Student: The target is an MGMT family protein from Solirubrobacterales: MDPDRLRAVLDVIPAGCWMSYADVAVAAGREPVAARMLNQRLIRDPHPNAHRVLKSNGTVAPTALKDPEGVRSRLEAEGIVFEDGRAPQSARRRPAEAQAATGGETG

The starting binder is a nanobody, numbered sequentially: QLQLVESGGGLVQAGGSLRLSCTASGSTFDMGWFRQGPGKEREFVAYIDAGGDTTYYADSVKGRFTISRDNAKNTLYLQMNSLKSEDTAVYYCAAEGEDSDIFYYVWGKGTRVTVSS

Predicted complex (target, then binder):
């Protein structure tokens, strides 16, 4: 996954919003399956917005950034209200929205 | 346990059309279609989010295939138009699992599509 494209996608996820791992991969010009590598990648190459990436059902992944409780806490501080462990789908940003926000053509 | 069952595969002439269906036994979120041609690795075809609002396609099928879903019927669709011999494959329905892993698909059994010239 291109590090510059990945950074650009993460840059545009607003506070109080989230994207799925697959959303990020697709917005960065990759197939959804590339999402498998994202958590380990973000552990090794941190981004200030990496806590805004969740499973597609809105749950914090158990292995997220090696600190799932911290991920949840940061999202709550940004206005996410978890219901039964799930962030609201209404706060989810889609690949097209992220791509438009970067102003770039996806590859 | 979530189960996915594909149907609608068959033999079709090049230039023809076919619609695949996938019925889910329970709640689903993001879903997709993948395919595996003879002697090849399974490859991504199309993706749709839980609401049906966001879709993404592999370059090889863009403009020819349409993914859609009917959440009331728990059914995912793939409309395949302008079919080519290179589209010959077993097509698999996939949904993100409830598993603890970051990204995990539950897979259907597959339905075979053969495009004849």
């Amino acid at each position: 996954m291109d590090p510059d494209r990945l950074r650009a996608v993460l840059d545009v996820i607003p506070a109080g919003c989230w994207m799925s791992y697959a959303d990020v991969a697709v917005a960065a010009g990759r197939e959804p399956v590339a999402a498998r590598m994202l958590n380990q990648r973000l552990i090794r190459d941190p981004h200030p917005n990496a806590h805004r990436v969740l499973k597609s059902n809105g749950t914090v992944a158990p292995t997220a950034l090696k600190d799932p409780e911290g991920v949840r806490s940061r999202l709550e501080a940004e206005g996410i209200v978890f219901e039964d462990g799930r962030a609201p789908q209404s706060a989810r940003r889609r690949p097209a929205e992220a791509q438009a926000a970067t102003g770039g053509e996806t590859g | 346990q979530l189960q996915l069952v594909e149907s609608g595969g068959g033999l079709v002439q090049a230039g023809g059309s076919l619609r695949l269906s996938c019925t889910a036994s329970g709640s689903t979120f993001d879903m997709g279609w993948f395919r595996q041609g003879p002697g090849k690795e399974r490859e991504f075809v199309a993706y749709i989010d839980a609401g049906g609002d966001t879709t993404y396609y592999a370059d090889s099928v863009k403009g020819r295939f349409t993914i859609s879903r009917d959440n009331a019927k728990n059914t995912l669709y793939l409309q395949m138009n302008s079919l080519k011999s290179e589209d010959t494959a077993v097509y698999y329905c996939a949904a993100e699992g409830e598993d603890s892993d970051i990204f995990y698909y539950v897979w259907g059994k597959g339905t075979r599509v053969t495009v004849s010239s």

Tutor: All structures and binding outcomes here are computed predictions, not measurements.

Student: Binder Ala50 has no steady target contact. Is Ala50Ser a predicted upgrade or downgrade?

Tutor: An upgrade, and it becomes the baseline. Serine grazes target Gln89, Arg92 and Arg94. The benefit may be indirect: binder Phe34 and Phe44 now pack against target Val33, and binder Asp101 hydrogen-bonds to target Thr63.

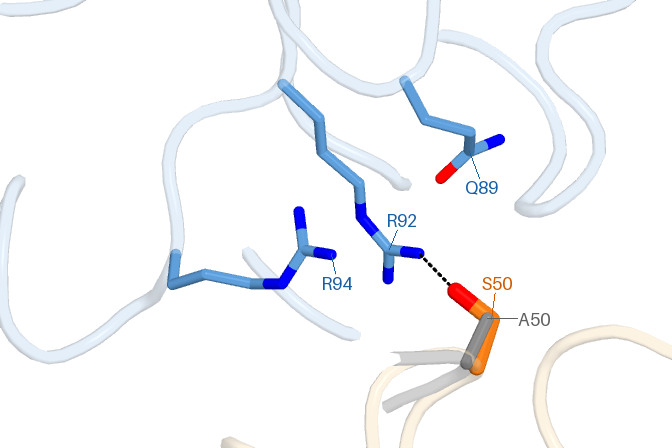
Ala50Ser, with the old side chain gray, the new one orange, and target Gln89, Arg92 and Arg94 blue. Each close-up shows one of several predicted models, with close polar atoms joined by dashes; the text goes by what most predictions agree on, which may be fewer bonds.

Student: Binder Glu96 lies against target Lys55 and hydrogen-bonds to target Ser56, including its backbone. Is predicted binding gained or reduced with Glu96Asp?

Tutor: Greatly reduced, with no reliable pose. Aspartate keeps the charge but is one carbon shorter, so reach probably matters.

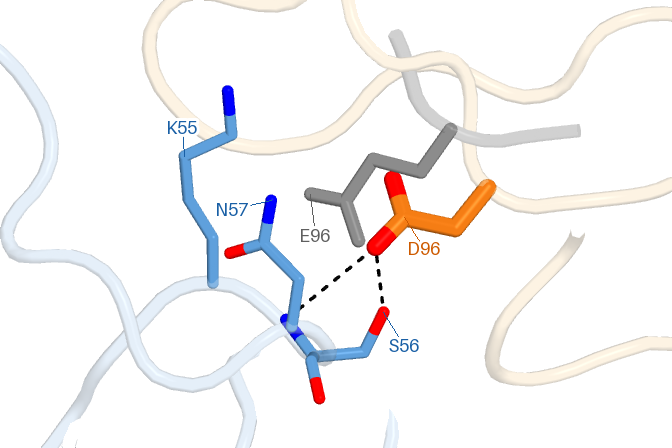
Glu96Asp beside target Lys55, Ser56 and Asn57.

Student: Binder Phe29 contacts target Ser56, Asn57, Arg86 and Gln89, while binder Asp101 contacts target Pro62 and Thr63. Assume Phe29Leu and Asp101Gln are introduced. Is binding predicted to drop?

Tutor: Yes, sharply, and no convincing complex forms. Losing either the aromatic ring or the carboxylate could be responsible.

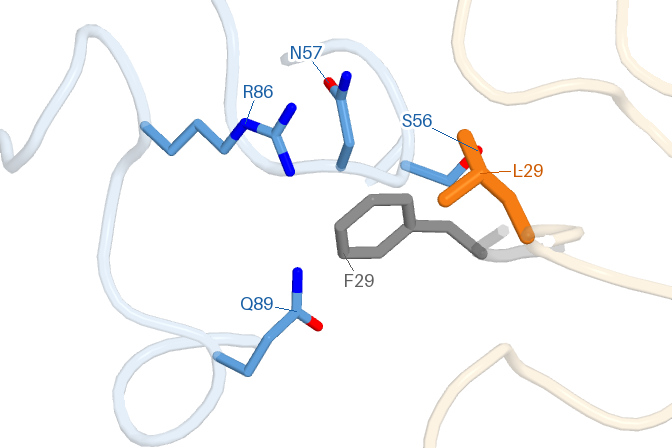
Phe29Leu beside target Ser56, Asn57, Arg86 and Gln89.

Student: Asp101Phe alone replaces the binder's hydrogen-bonding partner for target Thr63. Is this variant predicted to bind better than the baseline?

Tutor: No, it's poorer. Phenylalanine only brushes target Lys55, and neighboring backbone hydrogen bonds rearrange. The ring cannot replace aspartate's bond to target Thr63, which likely contributes.

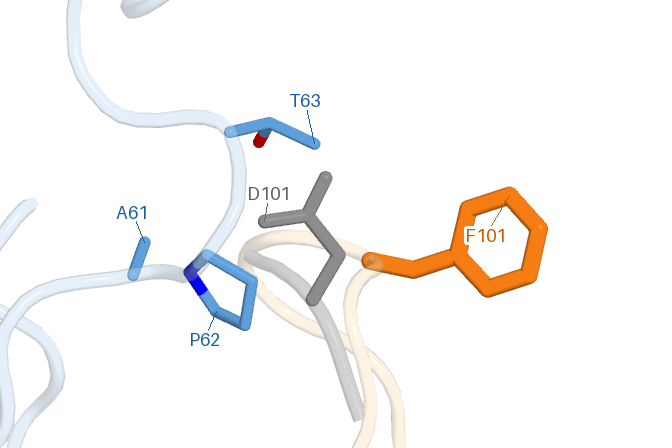
Asp101Phe beside target Ala61, Pro62 and Thr63.

Student: Binder Asp53 just reaches target Arg94. Is Asp53Ser an upgrade or a downgrade?

Tutor: Neither; a predicted sideways move, so the baseline stays. Serine makes the same faint contact, suggesting the charge adds little.

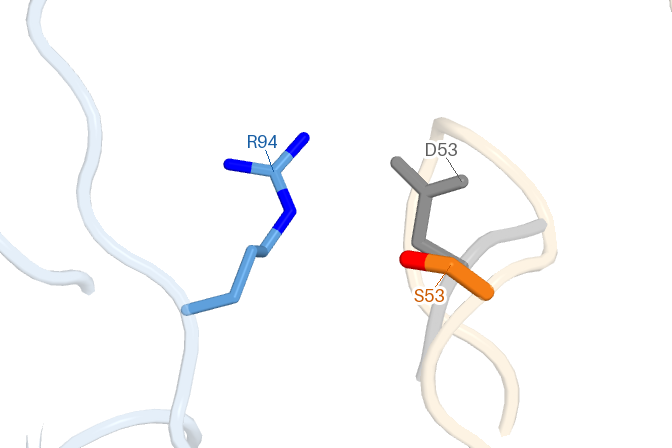
Asp53Ser beside target Arg94.

Student: Binder Ile102 rests against target Tyr21, Asn39 and Ala61. Is predicted binding gained or reduced with Asp53Ser and Ile102Pro together?

Tutor: Gained, and both join the baseline. Proline meets target Tyr21, Lys55 and Ala61, and binder Asp101 adds a hydrogen bond to target Thr63's backbone. Since Asp53Ser alone is neutral, proline probably drives the gain, perhaps by stiffening the loop.

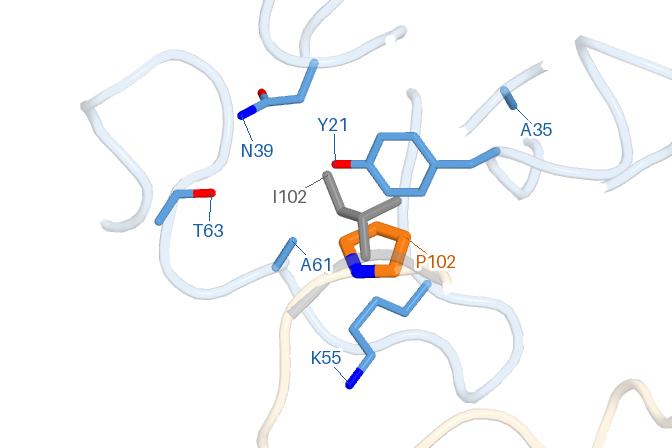
Ile102Pro beside target Tyr21, Asn39, Lys55 and Ala61.

Student: Binder Tyr47 sits against target Ala22 and Pro32. Assuming Tyr47Val, is binding predicted to drop?

Tutor: Yes, steeply, leaving no dependable pose. Valine is probably too short to cover this nonpolar patch.

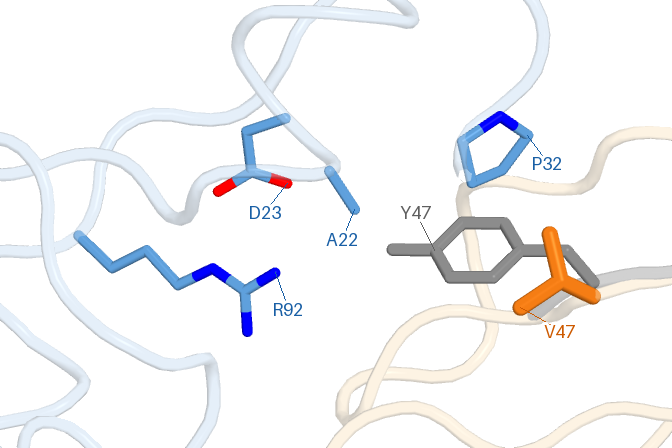
Tyr47Val, laid onto the earlier pose, near target Ala22 and Pro32.

Student: Alongside Tyr47, binder Tyr56 covers target Val26, Arg30, Glu31 and Pro32. Is the variant with Tyr47Glu and Tyr56Lys expected to beat the baseline?

Tutor: No, it's far poorer and cannot be placed with confidence. Charged side chains likely suit this partly hydrophobic surface badly, though the two effects can't be separated.

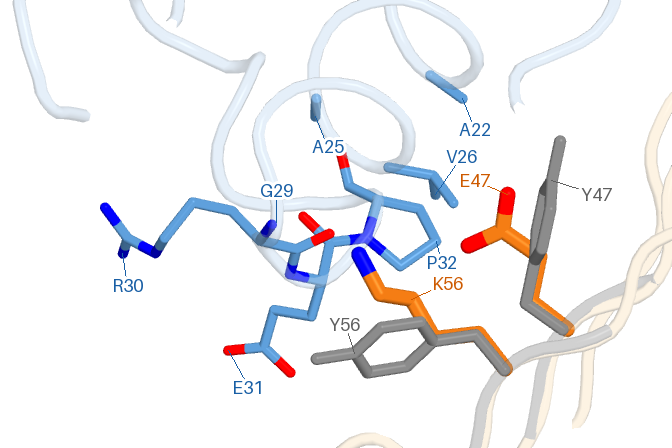
Tyr47Glu and Tyr56Lys, laid onto the earlier pose, near target Ala22, Val26, Glu31 and Pro32.

Student: Binder Asp49 forms a salt bridge with target Arg94, and binder Glu96 bonds to target Ser56. Is Asp49Pro with Glu96Asp an upgrade or a downgrade?

Tutor: A large predicted downgrade, without a trustworthy pose. Glu96Asp does that alone, so proline's effect remains unknown.

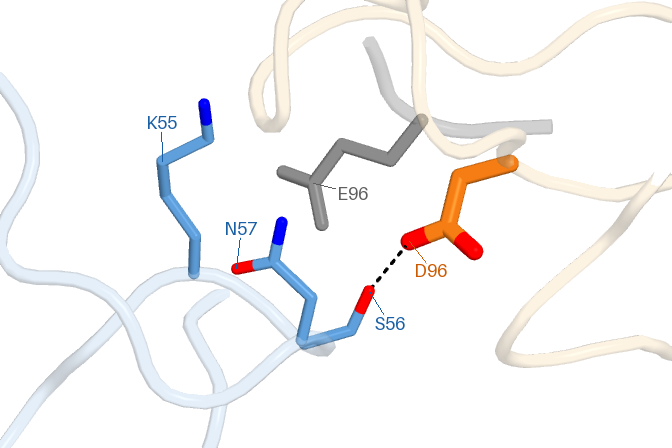
Glu96Asp near target Lys55, Ser56 and Asn57.

Student: Binder Phe103 packs against target Tyr21, Pro32, Val33, Ala35 and Arg36. Is predicted binding gained or reduced with Phe103Gly?

Tutor: Gained, by a wide margin, making this the baseline. Glycine hardly reaches target Ala35 and Arg36, but the binder repositions. Its Asp30 leaves the like-charged target Asp23 and hydrogen-bonds to target Ser56, its Asp49 pairs with target Arg92, and its Phe29 reaches target Lys55. Despite its contacts, the ring may have obstructed a better overall fit.

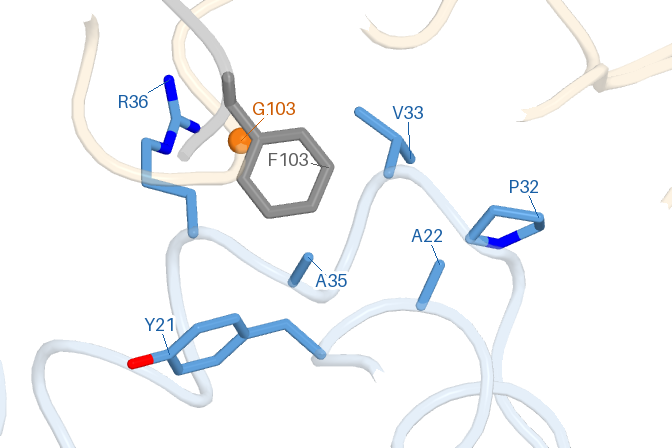
Phe103Gly beside target Tyr21, Pro32, Val33, Ala35 and Arg36.

Student: Binder Glu98 hydrogen-bonds through its backbone to target Lys55. Suppose Glu98Asp is introduced. Is binding predicted to drop?

Tutor: Yes, heavily. That bond survives, but the binder moves, its Asp30 returning toward target Asp23 and its Asp49 losing the bridge to target Arg92. The local contacts don't explain the move.

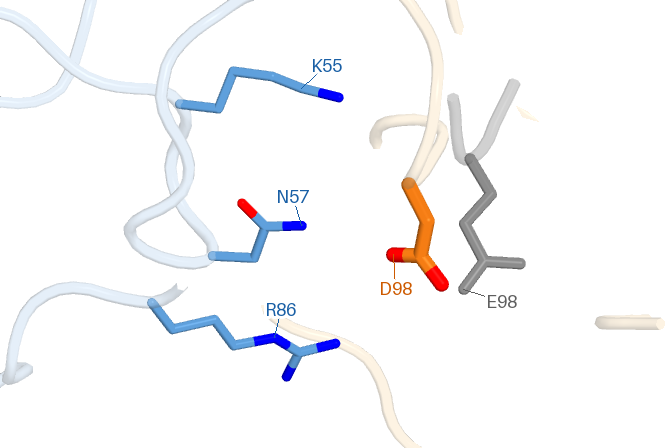
Glu98Asp beside target Lys55, Asn57 and Arg86.

Student: Binder Asp49 now touches target Ser56 and pairs with target Arg92. Is Asp49Met predicted to give a better binder?

Tutor: No, a much poorer one. Methionine skims target Asp23, Arg92 and Pro95, and in the altered pose binder Asp30 takes over the salt bridge, giving up its bond to target Ser56. The charge at binder position 49 probably helps hold the baseline's alignment.

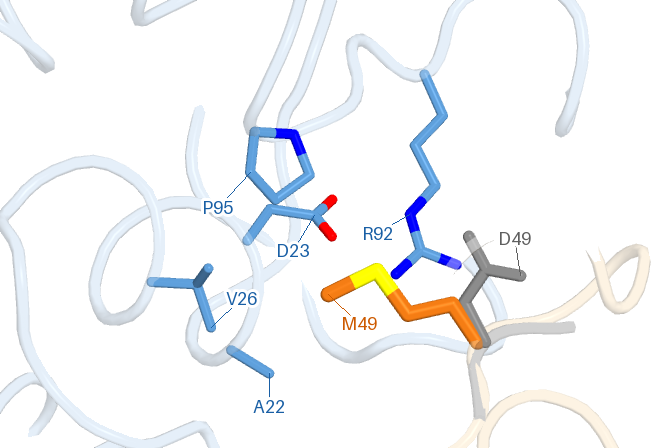
Asp49Met, with the old binder laid onto the new pose, near target Asp23, Arg92 and Pro95.

Student: Binder Pro102 now contacts target Tyr21, Asn39 and Ala61, and binder Gly103 grazes target Ala35 and Arg36. Is Pro102Ile with Gly103Gln an upgrade or a downgrade?

Tutor: A large predicted downgrade. Isoleucine keeps proline's partners, and glutamine hydrogen-bonds to target Pro32's backbone, yet the binder shifts and loses contacts gained with Phe103Gly. Added bulk, a looser loop or both could be the cause.

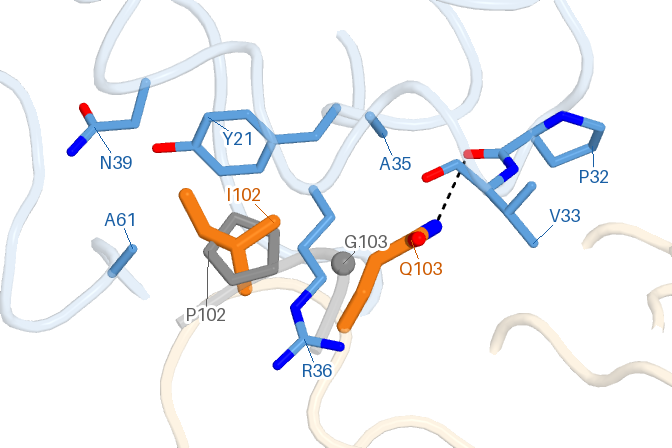
Pro102Ile and Gly103Gln beside target Tyr21, Pro32, Ala35, Asn39 and Ala61.

Student: Gly103Tyr changes only that lightly touching glycine. Is predicted binding gained or reduced?

Tutor: Much reduced. Tyrosine packs against target Ala35 and Arg36, but the binder shifts, again bringing its Asp30 near target Asp23. This supports the idea that bulk here costs better contacts elsewhere.

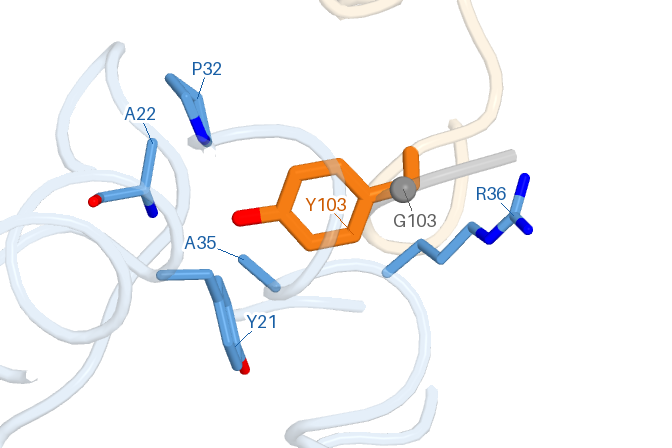
Gly103Tyr beside target Pro32, Ala35 and Arg36.

Student: Binder Asp30 hydrogen-bonds to target Ser56. With Asp30Tyr, is binding predicted to drop?

Tutor: Yes, markedly. Tyrosine bonds to target Asp23 instead, the pose changes, and binder Ser50 loses its hydrogen bonds to target Ser56. The ring is probably too large for that polar cluster.

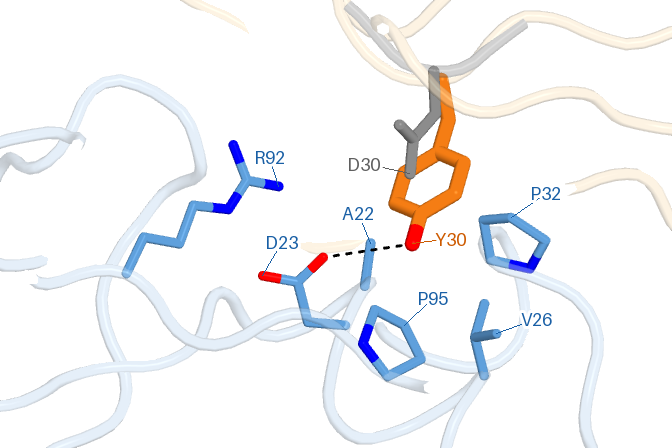
Asp30Tyr, with the old binder laid onto the new pose, near target Asp23, Val26 and Arg92.

Student: Binder Phe29 covers target Lys55, Ser56 and Asn57, and binder Asp101 bonds to target Thr63. Is Phe29Tyr with Asp101Ser expected to outdo the baseline?

Tutor: No, it's far poorer. The binder shifts, tyrosine trades target Lys55 for Gln89, and serine makes no lasting contact. Losing the bonds to target Thr63 plausibly hurts, but neither substitution is isolated.

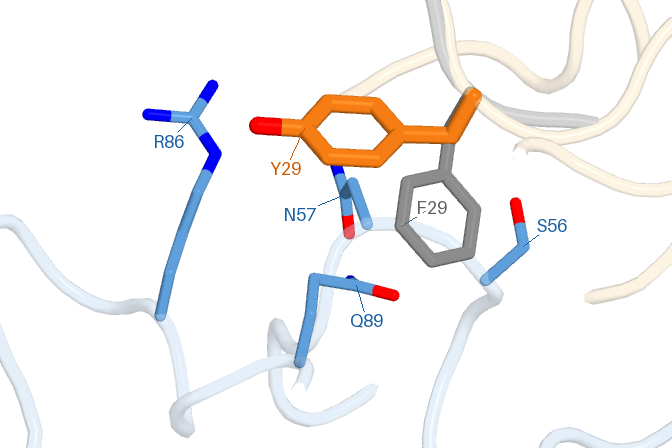
Phe29Tyr, with the old binder laid onto the new pose, near target Ser56, Asn57, Arg86 and Gln89.

Student: Binder Ser50 and Asp101 hydrogen-bond to target Ser56 and Thr63, respectively. Is Ser50Gln with Asp101Leu an upgrade or a downgrade?

Tutor: A large predicted downgrade. The pose moves, glutamine merely brushes target Gln89, and leucine finds no steady partner. Either lost polar anchor could account for it.

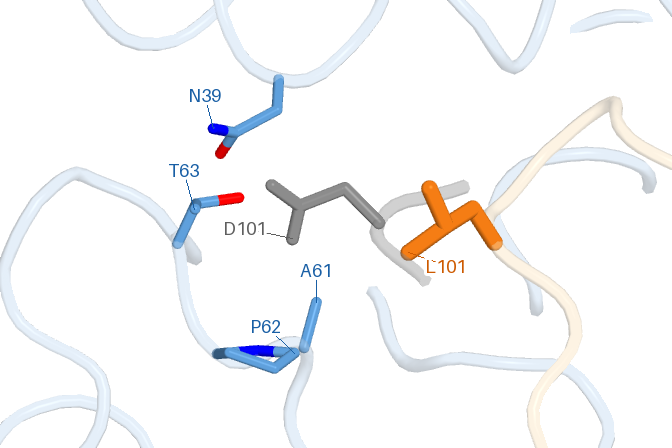
Asp101Leu beside target Asn39, Ala61, Pro62 and Thr63.

Student: Which design is best overall?

Tutor: The one carrying Ala50Ser, Asp53Ser, Ile102Pro and Phe103Gly. It is predicted to bind far better than the start, with a confidently modelled interface: QLQLVESGGGLVQAGGSLRLSCTASGSTFDMGWFRQGPGKEREFVAYIDSGGSTTYYADSVKGRFTISRDNAKNTLYLQMNSLKSEDTAVYYCAAEGEDSDPGYYVWGKGTRVTVSS

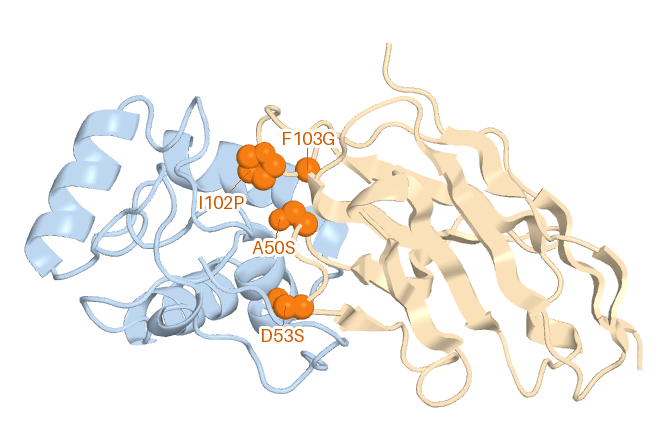
The final complex, with the target pale blue, the binder pale orange and the substituted side chains as orange spheres.

Student: What does this target want from a binder?

Tutor: The predictions favor short polar side chains at binder positions 30 and 50 to hydrogen-bond with target Ser56, with binder Phe29 packed alongside. They also favor aspartates at binder positions 49 and 101, facing target Arg92 and Thr63, and the binder's aromatic Tyr47 and Tyr56 over the patch around target Pro32. Proline at binder position 102 and glycine at 103 appear to let these contacts form together.

They disfavor bulk at binder positions 30 and 103, loss of those aspartates or aromatic rings, and poses that put binder Asp30 beside target Asp23. Even shortening binder Glu96 or Glu98 is costly in the variants tried. On this surface, how a side chain lets the whole binder sit seems to matter more than how much it touches.